The target is a DUF3630 family protein from Hymenobacter, and the binder is an antibody Fv, with residues numbered sequentially along each chain.

Target sequence: MQIDFIEPWAAVGGEQASIEEELRRELSSDNALYGINLRALGRRVDCDDVLFETLSENVNFRLALVHLTWSGMAELRLWPSTKLFANTEEFVTQMLMDAQGYNS

Starting antibody, heavy and light chains: VH: QVHLQQSGAELLRPGTSVKMSCKASGYTFTNFPIGWTKQRPGHGLEWIGDINPFLGFVNYNEKFKGKATLTADKSSSTAYMQFSSLTSEDSAIYYCARRFRELPHSRDGDYWGQGTSVTVSS VL: DIILTQDELSNPVTSGESVSISCRSSKSLLNWDGYNYLNWFLQRPGQSPQLLIYLASNRASGVSDRFSGSGSGTDFTLEISRVKAEDVGVYYCQQRLYKPVTFGGGTKLEIK

Folding the sequences together gives this model.
């Protein structure tokens, strides 16, 4: 999947594996992302928001925005905060809002 | 009982470097990030960066990038901060802290080391 | 960088009174998840900082219910009821939503 990121969003670089491992460690069985095969696509340079793509075919979303805590351990029930998108168009709406707030 | 023990006071000359330590006990070291904070007399608090001891990943304040180096040794449960090219502006108290999880209903405690005083003589 | 502005208290506080300490942020700290990522710390004389309030309104474990936090977006308040001698020190707000993490300049509480 290709997304043309605009500031403050950027494509993940050499930290992709670290970000993916951090998410795996933060997820508890109560989180909607638990057990789902995910790949990091992008991150905000100004906060701990990360965009993940699902690699699983049996889920009803394509993208997940996660506010990582960087605690390195499973979080309580509903954390880390997660927002799901059915498609890239829904995320692009979020990214445009983020860009507007960033540039204000 | 969670405890963060910081290394002792340092008196140093300009242009040298210093490496200070923060030894953790009473919890699983790799389960919590360690943050470092600078406090100059009369000047509030300034965040230097956080290290995730499990991953070794460091989030630096850009102001300190290249100046500070954060590391962690899992085998000794010790976090380190090294400062290079010391100047009088680096004279401060430096705190390490186990990062409190900012989540509703968190039962994690707030734990800070006692501080390391660094004095850079002219 | 996000600037947090704290006003000075104009006068020392009488023991038993209530006091409010303000913190204003240069950018909204209300995240898309509905939480405000603003914390409050107390540093007593000669001591390390101590977390009082996290996520704008949640008291940290072991913190007296005399401390309460409120506000959203850019304007936040720490309220201290029935002020005691042990409350003397400097109060800092901190934001952790945006990088770098930043602190306010501090508000000194003195008791007369």
């Amino acid at each position: 999947m290709q997304i043309d990121f605009i500031e403050p969003w950027a494509a993940v670089g050499g930290e992709q594996a670290s970000i993916e491992e951090e998410l795996r460690r933060e997820l508890s069985s109560d989180n909607a992302l638990y057990g789902i095969n995910l790949r990091a696509l992008g991150r905000r340079v100004d906060c701990d928001d990360v965009l993940f793509e699902t690699l699983s075919e049996n889920v009803n979303f394509r993208l997940a925005l996660v506010h990582l805590t960087w605690s390195g351990m499973a979080e309580l029930r509903l954390w880390p905060s997660t927002k799901l998108f059915a498609n890239t168009e829904e995320f692009v709406t979020q990214m445009l809002m983020d860009a507007q707030g960033y540039n204000s | 009982q969670v405890h963060l023990q910081q290394s002792g006071a340092e008196l140093l000359r300009p242009g040298t470097s210093v490496k200070m330590s923060c030894k953790a006990s009473g919890y699983t070291f790799t389960n919590f990030p360690i943050g470092w904070t600078k406090q100059r007399p009369g000047h509030g608090l300034e965040w230097i960066g956080d290290i995730n001891p499990f991953l070794g990943f460091v989030n630096y304040n850009e102001k300190f990038k290249g100046k500070a180096t954060l590391t962690a040794d899992k085998s000794s449960s010790t976090a380190y901060m090294q400062f290079s090219s010391l100047t009088s502006e680096d004279s401060a108290i430096y705190y390490c802290a186990r990062r409190f999880r900012e989540l509703p209903h968190s039962r994690d405690g707030d734990y800070w080391g006692q501080g390391t005083s660094v004095t850079v003589s002219s | 960088d996000i600037i947090l502005t704290q006003d000075e208290l104009s006068n020392p506080v009488t023991s038993g009174e209530s006091v409010s300490i303000s913190c204003r942020s240069s950018k909204s700290l209300l995240n898309w998840d509905g939480y405000n990522y603003l914390n409050w710390f107390l540093q007593r004389p000669g001591q390390s900082p101590q977390l009082l309030i996290y996520l704008a309104s949640n008291r940290a474990s072991g913190v007296s219910d005399r401390f309460s936090g409120s506000g959203s977006g850019t304007d936040f308040t720490l309220e201290i009821s029935r002020v005691k001698a042990e409350d003397v020190g400097v109060y800092y707000c901190q934001q952790r939503l945006y990088k770098p993490v930043t602190f306010g300049g501090g508000t000194k509480l003195e008791i007369k």

Nothing here was tested at the bench: the structures are computed, and every effect on binding is a model's prediction.

### Round 1: light-chain D33I

Does light-chain D33I improve complementarity at the interface with the target? No, binding is predicted to worsen, so the parent sequence stays as it was.

D33 sits in CDR-L1, where it hydrogen-bonds to the target's S81 and rests against it. I33 still touches S81 and reaches H67 as well, but it cannot make the hydrogen bond. Neighboring light-chain W32 also loses its contact with H67. A likely reason is polarity: a greasy side chain leaves the serine's hydroxyl without a partner.

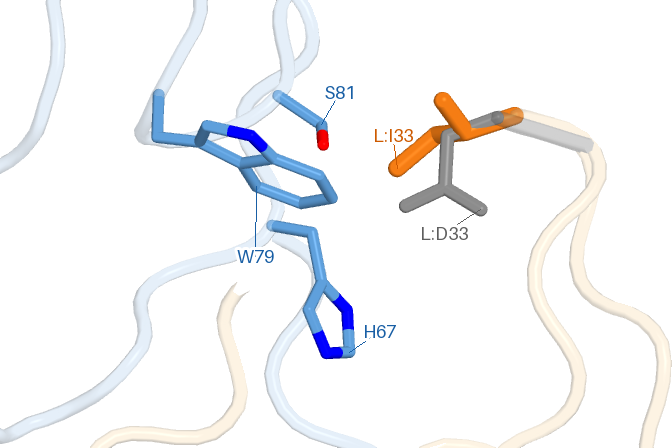
Light-chain D33I beside target residues H67, W79 and S81, with the old side chain in gray, the new one in orange and the target in blue. These views use one predicted model apiece and draw its polar contacts as dashes; the description keeps to bonds found in a majority of the models.

### Round 2: heavy-chain L103P

Would heavy-chain L103P help or hurt the interaction with the target? Help, according to the model, and P103 is carried forward into the parent sequence.

L103 is in CDR-H3, lying against the target's E75 and W79. P103 keeps the tryptophan and gives up E75. Other heavy-chain contacts disappear too: F32 with M73, P33 with W70, and the R101 salt bridge with E75. On contacts alone this looks like a loss, so they do not explain the predicted gain.

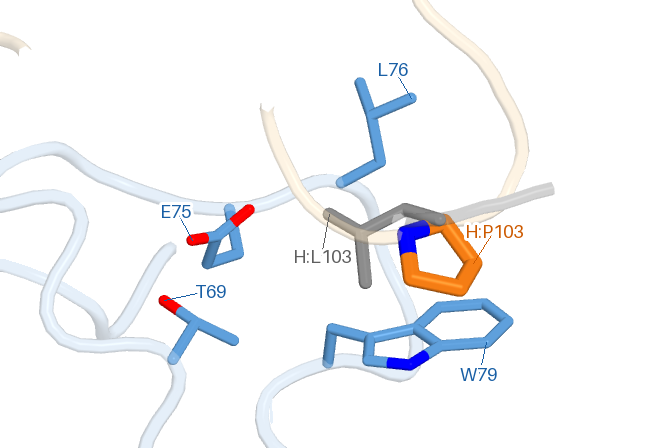
Heavy-chain L103P beside target residues T69, E75, L76 and W79.

### Round 3: light-chain Y37N and Y98L

Can light-chain Y37N and Y98L together be regarded as beneficial for engagement of the target? No, the pair is predicted to be strongly detrimental, and neither change is kept.

Y37, in CDR-L1, stacks against the target's H67, and N37 makes no lasting contact at all. In CDR-L3, Y98 only brushes R44 and D46, and L98 does the same. The heavy chain even regains the R101 salt bridge with E75. The lost aromatic surface at position 37 may matter most, but the two changes were not separated.

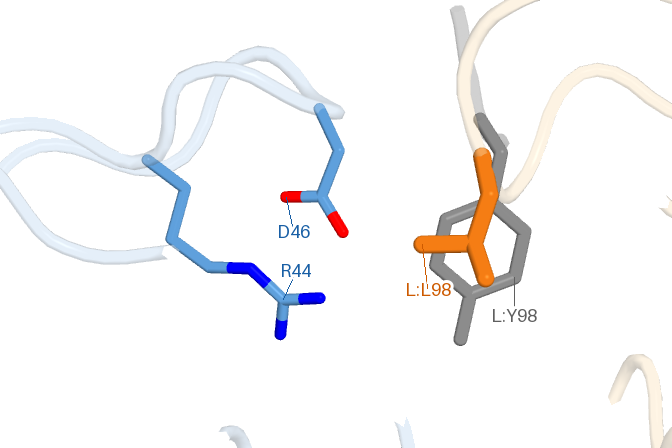
Light-chain Y98L beside target residues R44 and D46.

### Round 4: heavy-chain F54R with light-chain Y98R and K99F

Would the variant with heavy-chain F54R and light-chain Y98R and K99F be preferred over the parent sequence? Yes, it is predicted to bind better, and all three changes are carried forward.

In CDR-H2, F54 lies on the target's R25. R54 forms a salt bridge with E22 instead, though it sits near R25's like charge. In CDR-L3, R98 gains contact with R44 despite both being positive. K99 has a salt bridge with D48 but also sits close to the positive R43. F99 gives up both, keeping the backbone hydrogen bond with D46 and the contacts with D46 and C47. Heavy-chain R99 now pairs with D48, which may make up for the lost lysine. The credit belongs to the trio, not to any one member.

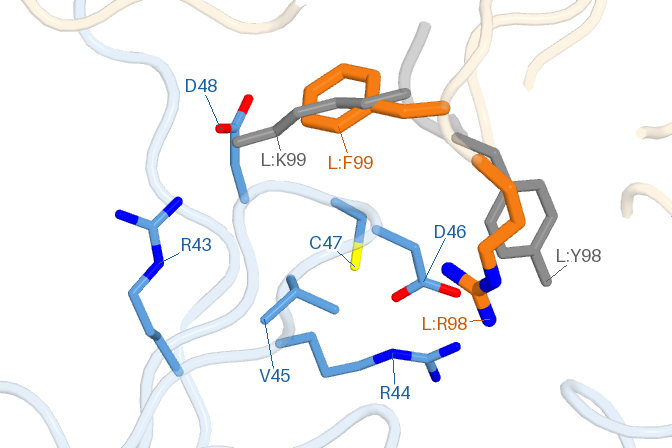
Light-chain K99F and Y98R beside target residues R43, R44, V45, D46, C47 and D48.

### Round 5: heavy-chain F57W with light-chain Y35S and R98L

What is the expected binding outcome of heavy-chain F57W with light-chain Y35S and R98L? Likely impaired relative to the parent sequence, which stays in place.

In CDR-H2, F57 merely grazes the target's R43, while the larger W57 settles against W70. The light chain pays for it. In CDR-L1, Y35 lies on W79, and S35 hardly reaches it. In CDR-L3, L98 loses the firmer contact that R98 has with R44. Light-chain K27 also drops its hydrogen bond to the backbone of S104. Serine is probably too small to cover a tryptophan, though the round cannot isolate that effect.

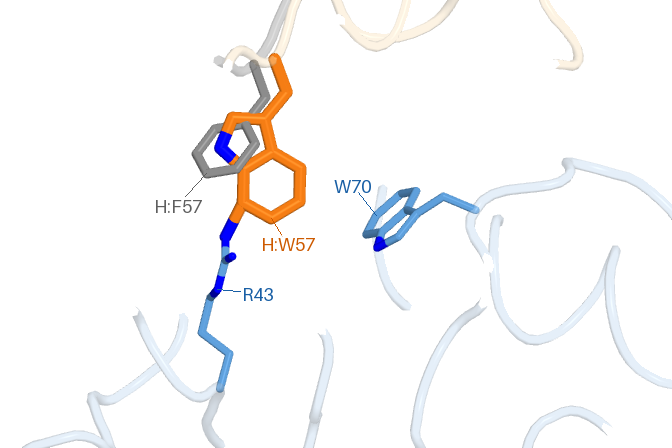
Heavy-chain F57W beside target residues R43 and W70.

### Round 6: heavy-chain N31L and F32Y with light-chain L55I

How would heavy-chain N31L and F32Y, together with light-chain L55I, change the interaction with the target? They likely wouldn't change it, by the model's estimate, and the parent sequence is kept.

In CDR-H1, N31 and L31 both make only light contact with R25, W70, S71 and G72. F32 rests on M73, and Y32 touches it more loosely. In CDR-L2, L55 lies against W79, a contact I55 loses. Heavy-chain H105 also lets go of E75. With several contacts gone and no predicted penalty, the contacts do not account for the result.

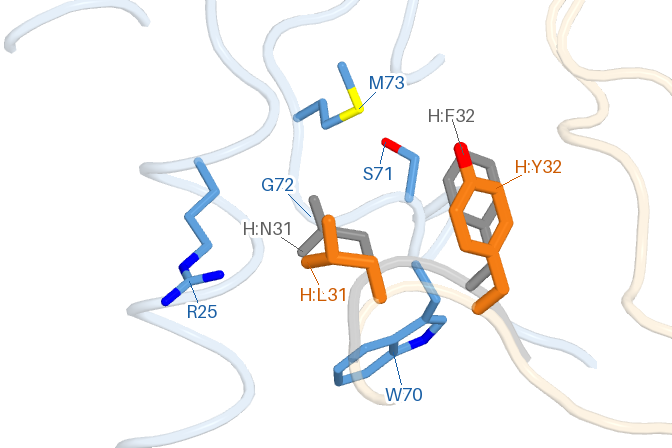
Heavy-chain N31L and F32Y beside target residues R25, W70, S71, G72 and M73.

### Round 7: heavy-chain P103V

Does heavy-chain P103V improve complementarity at the interface with the target? No, predicted binding is about the same, and P103 stays.

This CDR-H3 proline touches the target's T69 and W79. V103 keeps W79 and loses T69. Nearby, heavy-chain R101 gains contact with E75 while H105 loses its contacts with E75 and L76. Both side chains are small and nonpolar, which may be why W79 accepts either one.

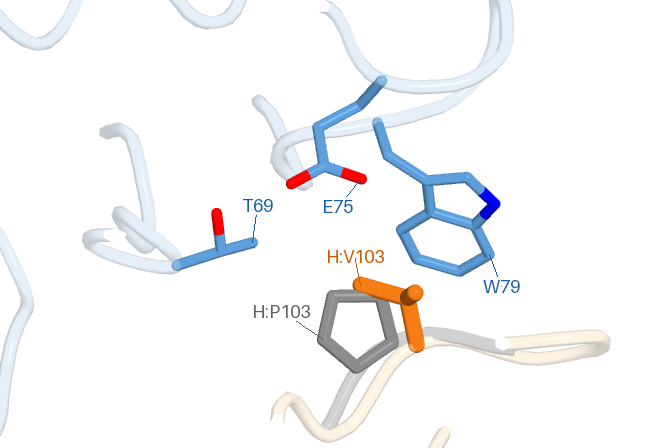
Heavy-chain P103V beside target residues T69, E75 and W79.

### Round 8: light-chain N31D, D33N and Y37R

Would light-chain N31D, D33N and Y37R help or hurt the interaction with the target? Hurt, and badly, in the model's view, so none is adopted.

All three sit in CDR-L1. N31 only skims H67, and D31 loses even that. N33 matches D33, with the same hydrogen bond to S81. R37 still lies against H67, as Y37 does, but swaps an aromatic ring for a charged chain. Heavy-chain H105 also loses E75. The direct contacts change too little to explain so large a drop, and nothing here says which change drives it.

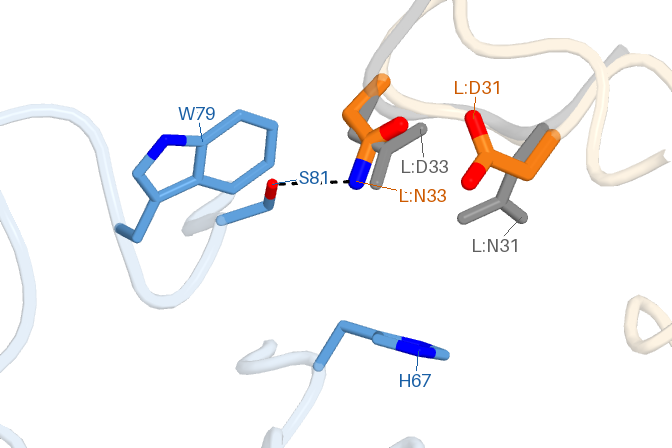
Light-chain D33N and N31D beside target residues H67, W79 and S81.

### Round 9: light-chain D33T and F99V

Can light-chain D33T and F99V be regarded as beneficial for engagement of the target? No, the pair is predicted to be strongly detrimental, and the parent sequence stands.

In CDR-L1, T33 touches H67 and S81 but lacks D33's hydrogen bond to S81. In CDR-L3, V99 keeps the backbone hydrogen bond with D46 and loses contact with C47. Further away, heavy-chain R101 loses its salt bridge with E75, and light-chain R98 loses R44. Valine's smaller size probably explains the missing C47 contact, but the two changes share the blame.

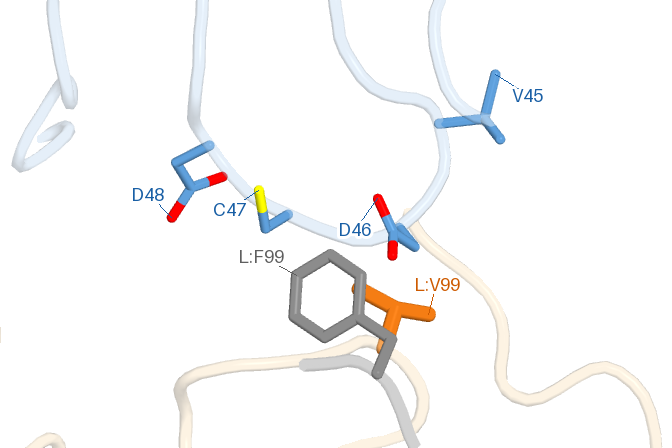
Light-chain F99V beside target residues V45, D46, C47 and D48.

### Round 10: heavy-chain H105Y with light-chain D33N

Would the variant with heavy-chain H105Y and light-chain D33N be preferred over the parent sequence? Yes, it is predicted to bind better, and both changes are carried forward.

In CDR-H3, H105 hydrogen-bonds to E75 and to the backbone of L76. Y105 keeps both bonds and spreads onto R77 and W79, as a larger aromatic side chain plausibly would. In CDR-L1, N33 preserves D33's hydrogen bond to S81. Heavy-chain E102 and light-chain Y37 each gain a hydrogen bond to H67. The tyrosine adds more direct contact, but the pair was scored together.

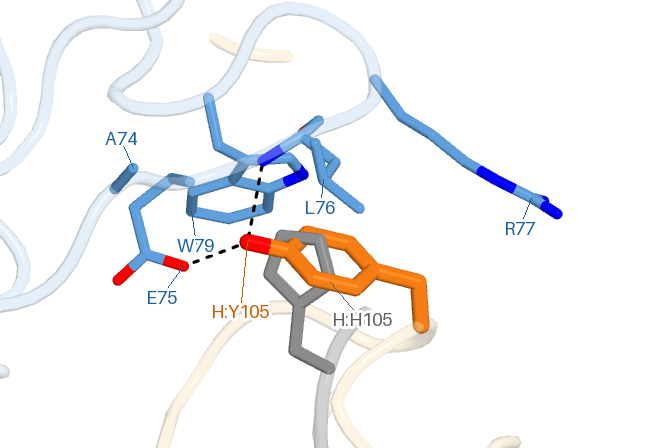
Heavy-chain H105Y beside target residues A74, E75, L76, R77 and W79.

### Round 11: heavy-chain N52L with light-chain K27Q and Y35D

What is the expected binding outcome of heavy-chain N52L with light-chain K27Q and Y35D? Likely much impaired relative to the parent sequence, which is retained.

In CDR-H2, L52 sits on W70 just as N52 does. The visible losses are in CDR-L1. K27 hydrogen-bonds to the backbone of G101 and S104, and Q27 finds no lasting contact. Y35 covers W79, and D35 scarcely meets it. The hydrogen bonds to H67 from heavy-chain E102 and light-chain Y37 go as well. Trading an aromatic ring for a small charged group beside a tryptophan is a plausible part of the problem.

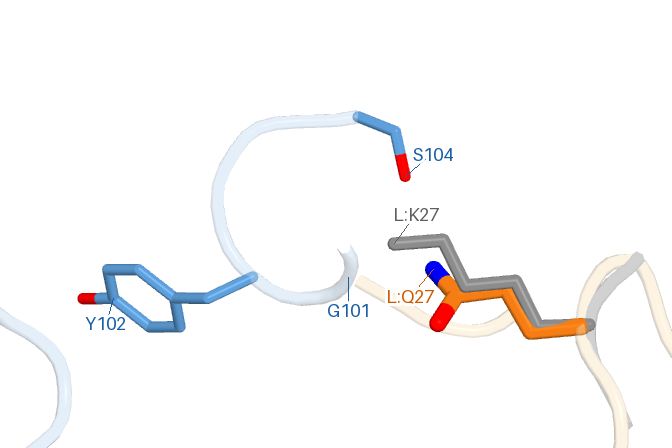
Light-chain K27Q beside target residues G101, Y102 and S104.

### Round 12: light-chain N33S

How would light-chain N33S change the interaction with the target? It would weaken it considerably, the model predicts, so N33 remains.

This change stands alone. N33, in CDR-L1, hydrogen-bonds to S81 and rests on it, while S33 just grazes it. Serine is polar too, so its shorter reach is the likelier shortcoming. Heavy-chain E102 also loses its contacts with H67 and W79, while heavy-chain R101 gains a hydrogen bond to the backbone of A74.

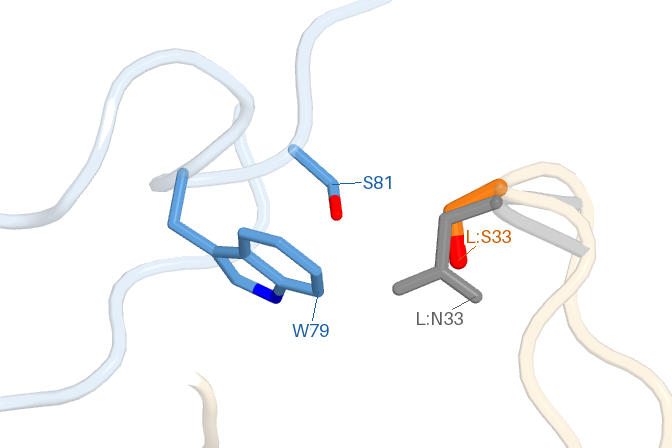
Light-chain N33S beside target residues W79 and S81.

### Round 13: heavy-chain N52D with light-chain Y37F

Do heavy-chain N52D and light-chain Y37F improve complementarity at the interface with the target? No, binding is predicted to worsen sharply, and both changes are dropped.

In CDR-H2, D52 keeps N52's contact with W70. In CDR-L1, F37 still stacks on H67 but, without tyrosine's hydroxyl, loses the hydrogen bond. Heavy-chain E102 loses its own bond to H67, and Y105 loses its bond to E75. The missing polar contacts around H67 may contribute, though the pair leaves the cause open.

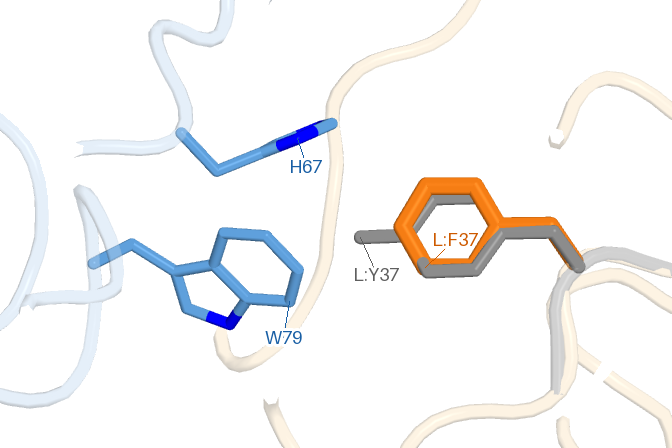
Light-chain Y37F beside target residues H67 and W79.

### Round 14: light-chain W32Y and Y37P

Would light-chain W32Y and Y37P help or hurt the interaction with the target? Hurt, by a wide predicted margin, and the parent sequence is unchanged.

Both are in CDR-L1. W32 hydrogen-bonds to D49 and spans D49, L65, H67, S81, T82 and K83. Y32 covers only L65 and K83, adding a hydrogen bond to the backbone of H67. P37 loses Y37's contacts with H67 entirely. The smaller ring at 32 and the missing one at 37 plausibly both cost binding, in unknown proportions.

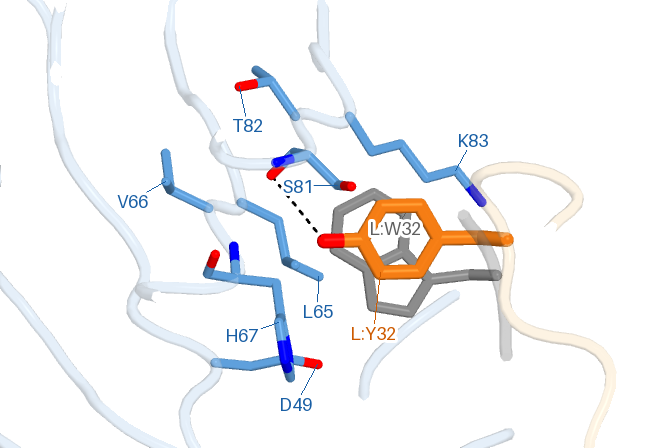
Light-chain W32Y beside target residues D49, L65, V66, H67, S81, T82 and K83.

### Round 15: heavy-chain R99N

Can heavy-chain R99N be regarded as beneficial for engagement of the target? No, it is predicted to be detrimental, and R99 stays.

R99, in CDR-H3, forms a salt bridge with D48. N99 carries no charge and makes no lasting contact with the target. Heavy-chain Y105 also loses R77, and light-chain Y37 loses its packing against H67. Losing the charge pair is the simplest explanation.

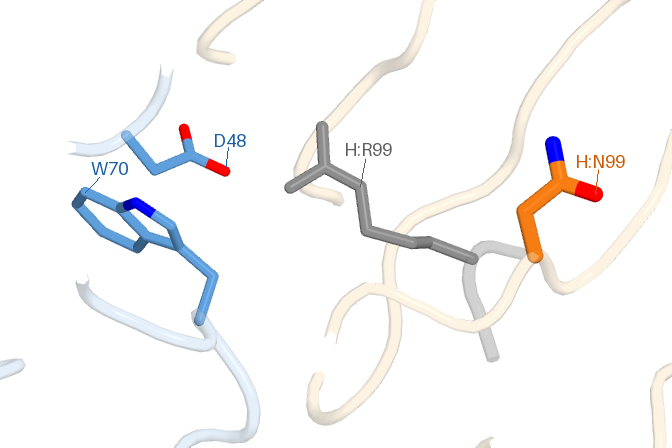
Heavy-chain R99N beside target residues D48 and W70.

### The final design

The best design overall is the parent sequence that emerged from round 10, predicted to bind far better than the starting antibody. It carries heavy-chain F54R, L103P and H105Y, and light-chain D33N, Y98R and K99F.

Final antibody, heavy and light chains: VH: QVHLQQSGAELLRPGTSVKMSCKASGYTFTNFPIGWTKQRPGHGLEWIGDINPRLGFVNYNEKFKGKATLTADKSSSTAYMQFSSLTSEDSAIYYCARRFREPPYSRDGDYWGQGTSVTVSS VL: DIILTQDELSNPVTSGESVSISCRSSKSLLNWNGYNYLNWFLQRPGQSPQLLIYLASNRASGVSDRFSGSGSGTDFTLEISRVKAEDVGVYYCQQRLRFPVTFGGGTKLEIK

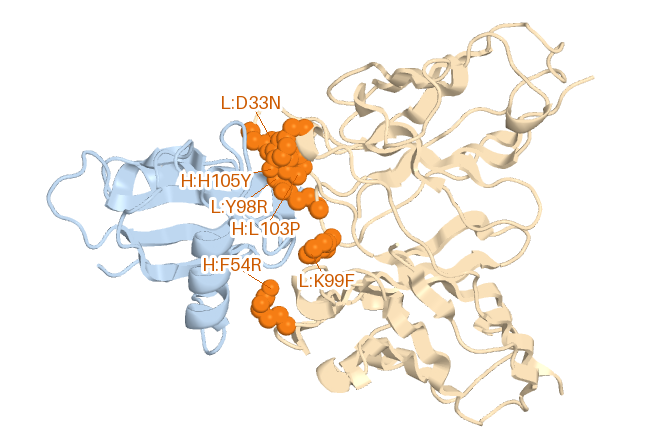
The whole final complex, with the target in pale blue, the binder in pale orange and the side chains that differ from the start as orange spheres.

### What this target wants from a binder

The predictions favor a polar side chain at light-chain 33 that can reach S81. Aspartate and asparagine both make that hydrogen bond. Isoleucine and serine each lose ground alone, and threonine does so alongside another change.

Around it, they favor keeping large aromatics: W32 across the patch from D49 to K83, Y37 on H67, and Y35 on W79. Every replacement tried at these three positions falls in a losing round, but always with other changes, so the individual costs are uncertain. Light-chain K27, which bonds to the backbone near the target's C-terminus, carries the same caveat.

On the heavy chain, an arginine at 99 suits the acidic D48, and its loss is predicted to hurt by itself. At 103, proline is favored over leucine, while valine does about as well as proline. Tyrosine at 105 offers broad contact with E75, L76, R77 and W79, and arginine at 54 appears in a winning trio, so both are reasonable but unisolated choices.

In CDR-L3, arginine at 98 and phenylalanine at 99 arrive in that same trio. Later swaps to leucine and valine, respectively, fall in losing groups.

The things to avoid are small or charged replacements for the aromatics facing H67 and W79, and side chains at light-chain 33 that cannot hydrogen-bond to S81. Contact counting deserves caution too: some predicted gains and losses here have no clear explanation in the contacts.